Design of a nanobody against the KH domain of ribosomal protein uS3c

The target was the KH type-2 domain of small ribosomal subunit protein uS3c from Mesostigma viride.

Target sequence: IRKYLNAKLANAGVARIDIQRKADQVEIEIYTARPGLVVGRTGKGIENLIRDLQDKLRNKRKFRITITYLQ

Starting nanobody, numbered sequentially rather than by an antibody scheme: EVQLVESGGGLVQPGRSLTLSCAASGFTFSSYYMGWYRQAPGKQRELVAAIGSQVIRRIDSVRGRFTISRDNAKNSIYLQMNSLRPEDTALYYCARMRYLYDPNLDNFYWGQGTQVTVSS

Here is the predicted structure of the unmutated complex.
Amino acid sequence: IRKYLNAKLANAGVARIDIQRKADQVEIEIYTARPGLVVGRTGKGIENLIRDLQDKLRNKRKFRITITYLQ
Amino acid sequence: EVQLVESGGGLVQPGRSLTLSCAASGFTFSSYYMGWYRQAPGKQRELVAAIGSQVIRRIDSVRGRFTISRDNAKNSIYLQMNSLRPEDTALYYCARMRYLYDPNLDNFYWGQGTQVTVSS
């Protein structure tokens, strides 16, 4: 997960990625000074990234993504 | 007609908690991003948190203290506000958002706001 996210978000101003695996979901927190680059213009970029990640891992668990804006 | 009705604001002491609610009507709730924004006197309205189906966006200053949630069956979003500080004092607005990130606030639909005041 971490290697994939680092590659996909390399130019998105990401300072930190925290990953927690819980019983029924995977929680990912992405810290960025540039949230627009992480989520894309409409938010579709991050949603597509989530779908691709779930498909690659064949993971049935729910993903919860939090983008924390570093001001 | 789109309607957003906030509730749950009040006057509380620092360190206390409040839960804000926003009841939505007049649109297909599950198709939209929703958010909480706040505006202190003399300042611009700022994001607190926004929520889609699997994605949350929030500001760092509320991490660990505020939690946004959504209940599509009740057409509602919530903001659980813990460890409140005087600097959290603001009028809190519910927002309907077409996009998770949109710097143009004129594209949003807004509620009337609910006042949160944190003072000793």
């Amino acid at each position: 997960i971490r290697k994939y996210l680092n590659a996909k978000l390399a130019n998105a101003g990401v300072a930190r990625i925290d990953i927690q695996r819980k019983a029924d979901q995977v929680e990912i927190e992405i810290y960025t000074a540039r949230p627009g680059l992480v989520v894309g213009r409409t938010g579709k970029g991050i949603e597509n990234l989530i779908r691709d990640l779930q498909d690659k891992l064949r993971n049935k668990r729910k993903f919860r993504i939090t983008i924390t804006y570093l001001q | 007609e789109v309607q957003l009705v906030e509730s749950g604001g009040g006057l509380v002491q620092p360190g206390r908690s409040l839960t804000l609610s926003c009841a939505a009507s007049g649109f297909t709730f599950s198709s939209y991003y929703m958010g909480w924004y706040r505006q202190a006197p003399g300042k611009q309205r700022e994001l607190v948190a926004a929520i889609g189906s699997q994605v949350i966006r929030r500001i760092d200053s509320v991490r660990g203290r505020f939690t946004i949630s959504r209940d599509n069956a009740k057409n509602s979003i919530y903001l659980q506000m813990n460890s409140l500080r005087p600097e959290d004092t603001a009028l809190y607005y519910c927002a309907r958002m077409r996009y998770l990130y949109d710097p143009n606030l004129d594209n949003f639909y807004w509620g009337q706001g609910t006042q949160v005041t944190v003072s000793s």

All structures and outcomes were computed by comparing predicted complexes, and none was measured.

(1) The first trial made the swaps S53D in CDR2 and L100I in CDR3. S53 had only grazed target R64, and L100 had grazed target V39, T42 and I46. The variant was predicted to bind better and became the parent sequence. D53 had no lasting contact, but I100 packed against target V39. Binder Q54 also gained a hydrogen bond to target Q54, and binder R57 settled against target I67. Closer packing may have helped, although neither swap was tested alone.

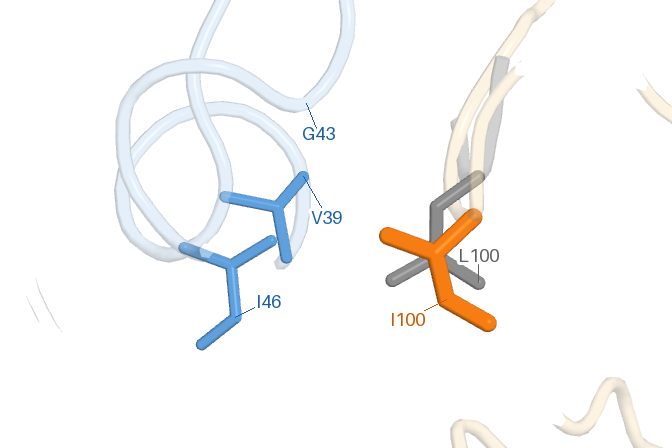
L100I beside target V39, G43 and I46, with the old side chain in gray, the new one in orange and target residues in blue. Here and below, any dashes link polar atoms that lie close in one sampled model; the text counts only contacts that most of the models share.

(2) Q54R was combined with Y99G. Binder Q54 had packed against target I50 and hydrogen-bonded to target Q54 and the I65 backbone, while Y99 had rested on target T42. The modelled interaction became much weaker, and the parent sequence was kept. The variant could not be placed reliably on the target, so no contacts were available to explain the loss.

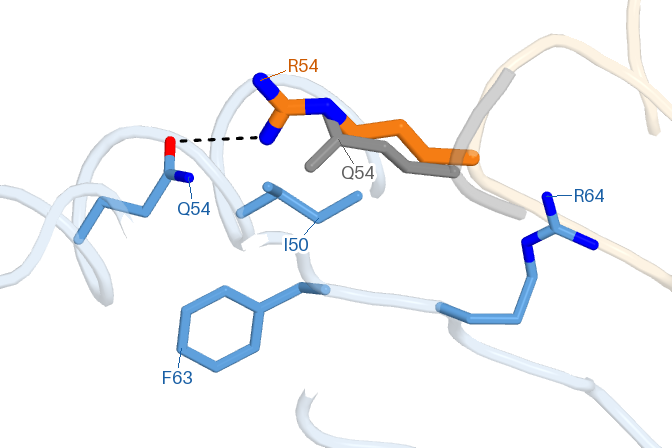
Binder swap Q54R with target I50, Q54, F63 and R64.

(3) R58Y, Y101H and D106R were made together. In CDR2, R58 had formed a salt bridge with target E29, packed on T66, hydrogen-bonded to T68 and paired with the backbone of I67 and Y69. In CDR3, Y101 had lain against target G36 and V39, and D106 had no regular partner. This design was predicted to bind worse and was dropped. Its binding geometry was uncertain, leaving loss of the salt bridge as only a possible cause.

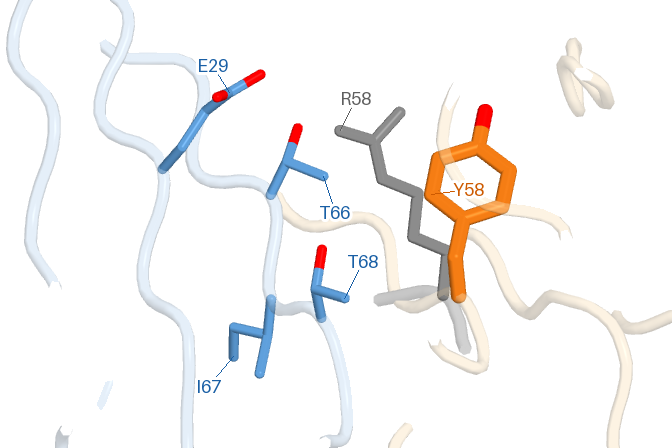
R58Y with target E29, T66, I67 and T68.

(4) R58V and I59L replaced the same arginine and its neighbour, which had touched target Q71. The pair was predicted to be very harmful and was not retained. Again no dependable arrangement emerged, although a short, uncharged valine could not have reproduced the salt bridge to target E29.

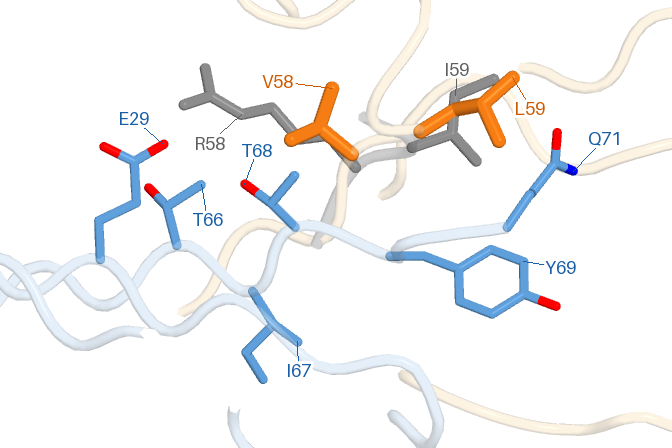
R58V and I59L with target E29, T66, I67, T68, Y69 and Q71.

(5) This trial introduced R57F, M97S and D106R. R57 had leaned on target I67, whereas the two CDR3 residues had made no stable contact. The variant was predicted to bind much better, and all three swaps entered the parent sequence. F57 packed against target P35, I67 and Y69, and binder Y101 also reached that proline. S97 and R106 found no steady partners. An aromatic ring plausibly suited this nonpolar patch better than a charged side chain, though its contribution was not isolated.

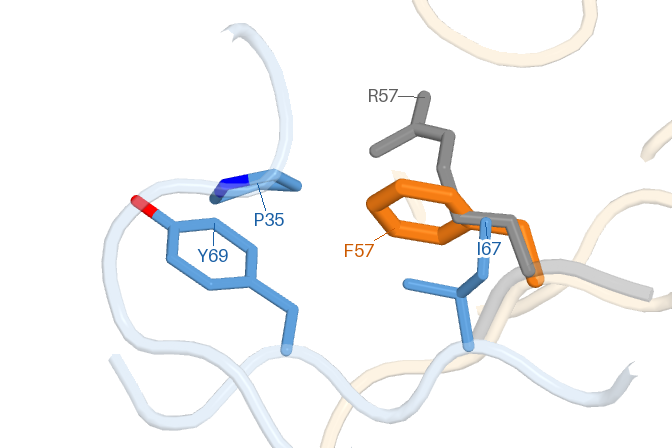
R57F with target P35, I67 and Y69.

(6) F57E and R58Y altered the ring lying on target P35, I67 and Y69 and the arginine paired with target E29. Predicted binding was far worse, so the parent sequence stood. E57 still touched target I67 and hydrogen-bonded to Y69, but lost P35. Y58 kept the backbone pairing without the salt bridge or the bond to target T68. Framework R63 picked up target E29 and T68, apparently too little to offset those losses and a charge on the nonpolar patch.

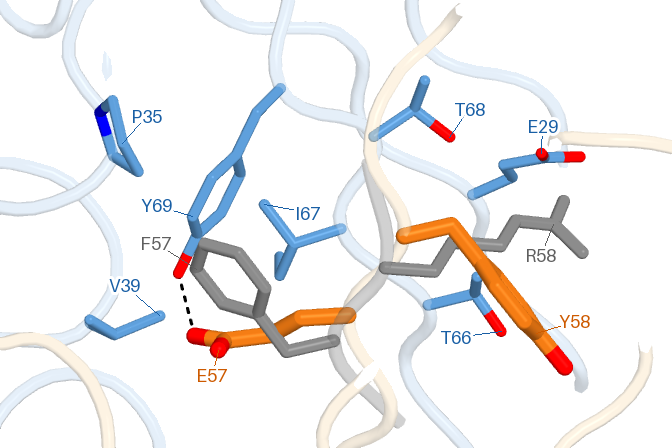
R58Y and F57E with target E29, P35, V39, T66, I67, T68 and Y69.

(7) The next swaps were Q54V, Y101F and F108L. Binder Q54 had packed on target I50 and bonded to the backbone of F63 and I65. Y101 had covered target P35, G36 and V39, and F108 had no persistent contact. Together they were predicted to be harmless, but offered no clear gain and were not kept. V54 retained only the backbone bond to target I65, F101 traded target V39 for Y69, and binder Y33 gained a bond to the target T42 backbone. The glutamine side chain and the Y101 hydroxyl seemed dispensable here.

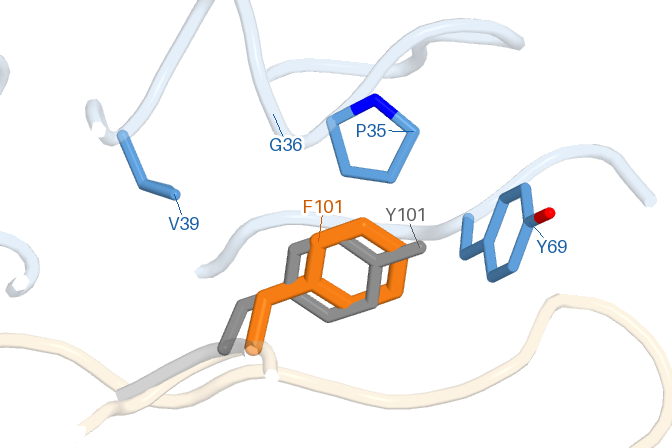
Y101F with target P35, G36, V39 and Y69.

(8) I56Y was paired with Y99F. I56 had packed on target R64 and T66 and paired with the backbone of I65 and I67, while Y99 had touched target T42. The modelled interaction was about as strong as before, and the parent sequence was retained. Both new residues reproduced the old contacts, suggesting that position 56 had room for a ring and that the Y99 hydroxyl added little.

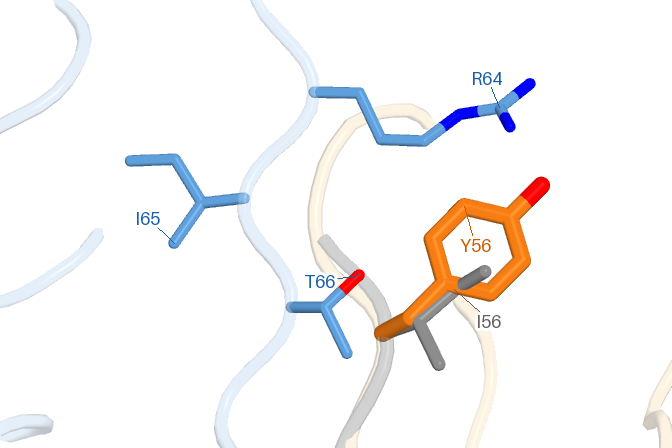
I56Y with target R64, I65 and T66.

(9) Q54S shortened the residue contacting target I50, F63 and I65, and I100L restored leucine where isoleucine had packed on target V39. Predicted binding hardly changed, and neither swap was carried forward. S54 kept just the backbone bond to target I65. L100 stayed on target V39 and added a backbone bond to T42, while binder Y101 lost target V39. As with valine, a small residue at position 54 seemed sufficient when the backbone pairing survived.

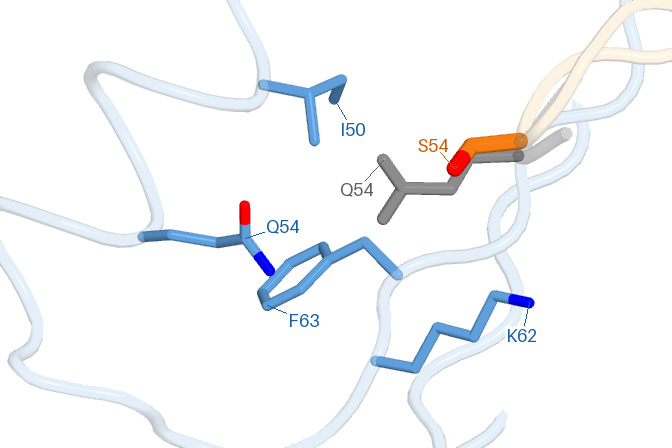
Binder swap Q54S with target I50, Q54, K62 and F63.

(10) F57R and Y101N replaced two aromatic residues, the first touching target P35, I67 and Y69 and the second target P35, G36 and V39. The design was predicted to bind much worse and was discarded. R57 only skimmed target P35 and I67. N101 kept target V39 and bonded to the G40 backbone, but left P35 and G36. The new polar contact probably could not replace ring packing around the proline.

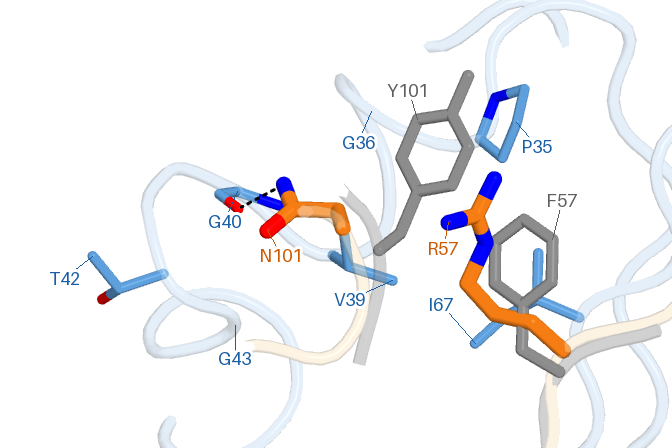
Y101N and F57R with target P35, G36, V39, G40, T42, G43 and I67.

(11) F57S was tried with I59K. F57 had covered target P35, I67 and Y69, and I59 had lain against target Y69 and Q71. The modelled interaction weakened greatly, and the parent sequence stayed. S57 reached only target Y69, and K59 made little contact. Binder L47 and Y101 gained packing on target Y69, but this apparently did not make up for the two lost hydrophobic side chains.

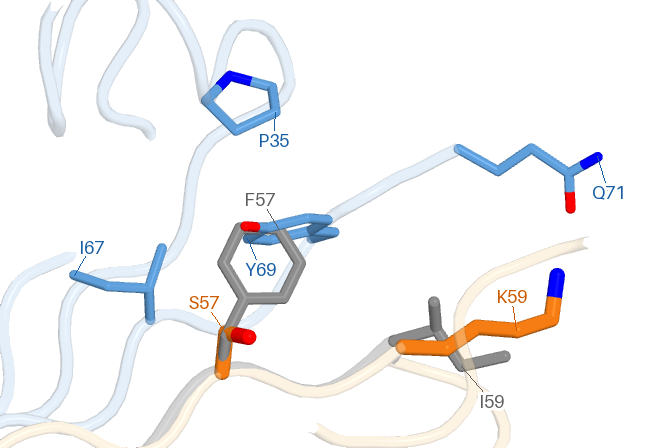
F57S and I59K with target P35, I67, Y69 and Q71.

(12) S31D in CDR1 accompanied Y99G. S31 had no consistent contact, and Y99 had packed on target T42. The pair was predicted to be helpful and joined the parent sequence. D31 remained unengaged, and G99 merely brushed target T42, G43 and K44. Binder I100, however, gained packing on target G43 and I46 and a backbone bond to G43, while binder Y101 lost target G36. Glycine may have let CDR3 settle closer. The result also cast suspicion on Q54R in trial 2, although the backgrounds differed.

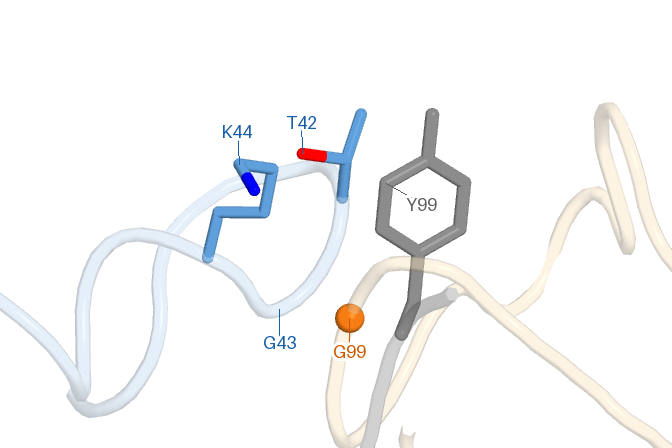
Y99G with target T42, G43 and K44.

(13) I56F, F57Y and R58L changed consecutive CDR2 residues. Their side chains had contacted, respectively, target T66, the patch around target P35, and target E29, T66 and T68. The variant was predicted to bind worse and was set aside. F56 and Y57 preserved the earlier contacts, with F56 adding target R64, but L58 kept only its backbone bonds. Binder V55 lost target I65 and binder I100 lost target G43. Removing the arginine was the likeliest cause, even though binder R63 again took over target E29.

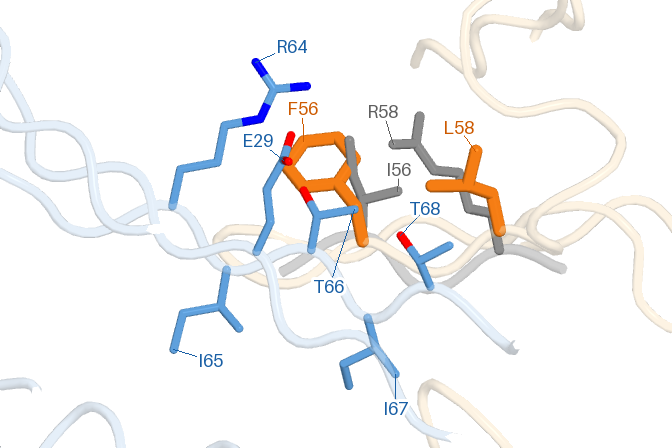
R58L and I56F with target E29, R64, I65, T66, I67 and T68.

(14) Q54V, V55W and R58Q were applied together. Binder Q54 had contacted target I50, Q54, F63 and I65, V55 had packed on target I50 and I65, and R58 had bridged to target E29. A much weaker modelled interaction resulted, and the swaps were rejected. V54 kept target I50 and I65, and W55 packed on target I46 and I65. Q58 still bonded to target T68 but formed no salt bridge. Binder I100 lost target I46 and its bond to G43. Both the missing charge and crowding by tryptophan may have contributed.

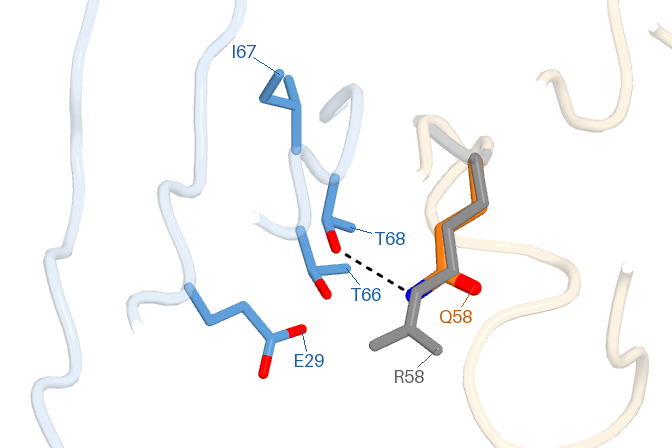
R58Q with target E29, T66, I67 and T68.

(15) This trial combined I59N, R98Y and D102N. I59 had packed on target Q71, R98 had glanced off target K44 and E47, and D102 had rested on target T42. The set was predicted to be very harmful and was not adopted. Y98 reached target T42, but N59 scarcely met the target and N102 had no steady contact. Binder I100 and Y101 both lost their backbone bonds to target G43, suggesting that CDR3 had been unseated.

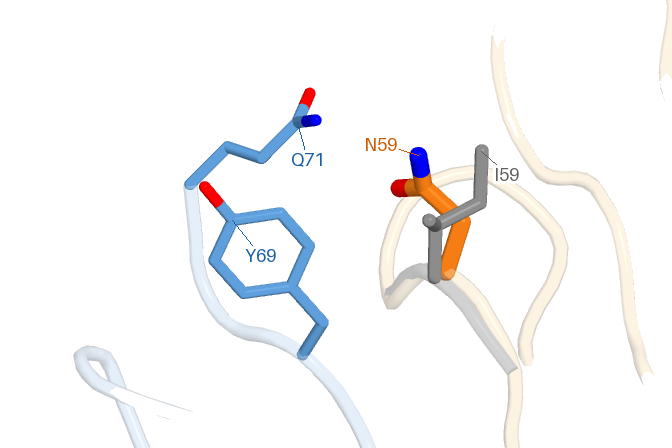
I59N with target Y69 and Q71.

(16) Y33F and D102Y changed the CDR1 tyrosine that had hydrogen-bonded to target E47 and the aspartate on target T42. The variant was predicted to bind far worse, and the parent sequence was kept. Lacking the hydroxyl, F33 packed on target G43 and E47 without that bond. Y102 only grazed target R41, and binder I100 lost its backbone bond to target G43. Either the missing hydroxyl or a displaced CDR3 could have been responsible.

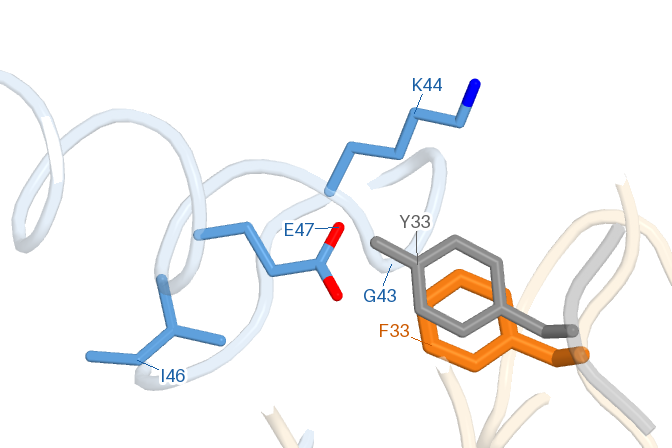
Y33F with target G43, K44, I46 and E47.

The best design overall came from trial 12. It carried S31D, S53D, R57F, M97S, Y99G, L100I and D106R, had a confidently modelled interface, and was predicted to bind much better than the starting nanobody.

Final sequence: EVQLVESGGGLVQPGRSLTLSCAASGFTFSDYYMGWYRQAPGKQRELVAAIGDQVIFRIDSVRGRFTISRDNAKNSIYLQMNSLRPEDTALYYCARSRGIYDPNLRNFYWGQGTQVTVSS

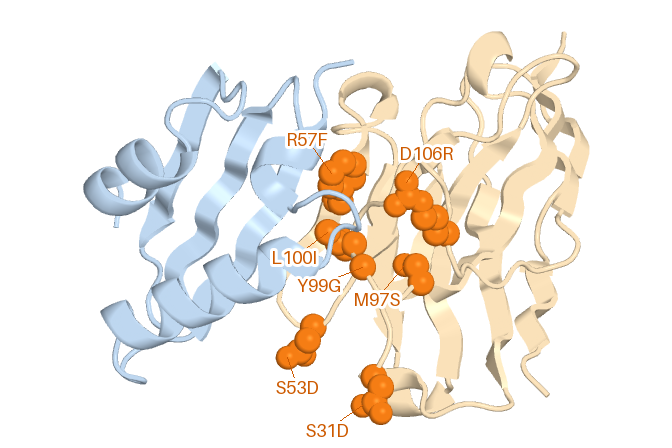
The whole final complex, with the target in pale blue, the binder in pale orange and side chains that differ from the start as orange spheres.

The predictions favored a binder whose residues 54 to 60 paired backbone to backbone with the target strand from I65 to Y69. Along that stretch, they favored an aromatic ring at 57 over target P35, I67 and Y69, arginine at 58 for target E29 and T68, and compact hydrophobic residues at 55 and 59. Position 54 tolerated valine or serine, and position 56 tolerated tyrosine. In CDR3, the preferred combination was glycine at 99, an aliphatic residue at 100, an aromatic one at 101 and aspartate at 102, lying against the target between P35 and I46. Binder Y33 supplied a hydroxyl for target E47.

Designs were predicted to bind worse when they replaced binder R58, I59 or D102, put a charged or small polar residue at 57, or included Y33F, Q54R, V55W, Y101H or Y101N. Because every trial combined swaps, the best-supported preferences were those that recurred: a ring at binder position 57 and arginine at 58.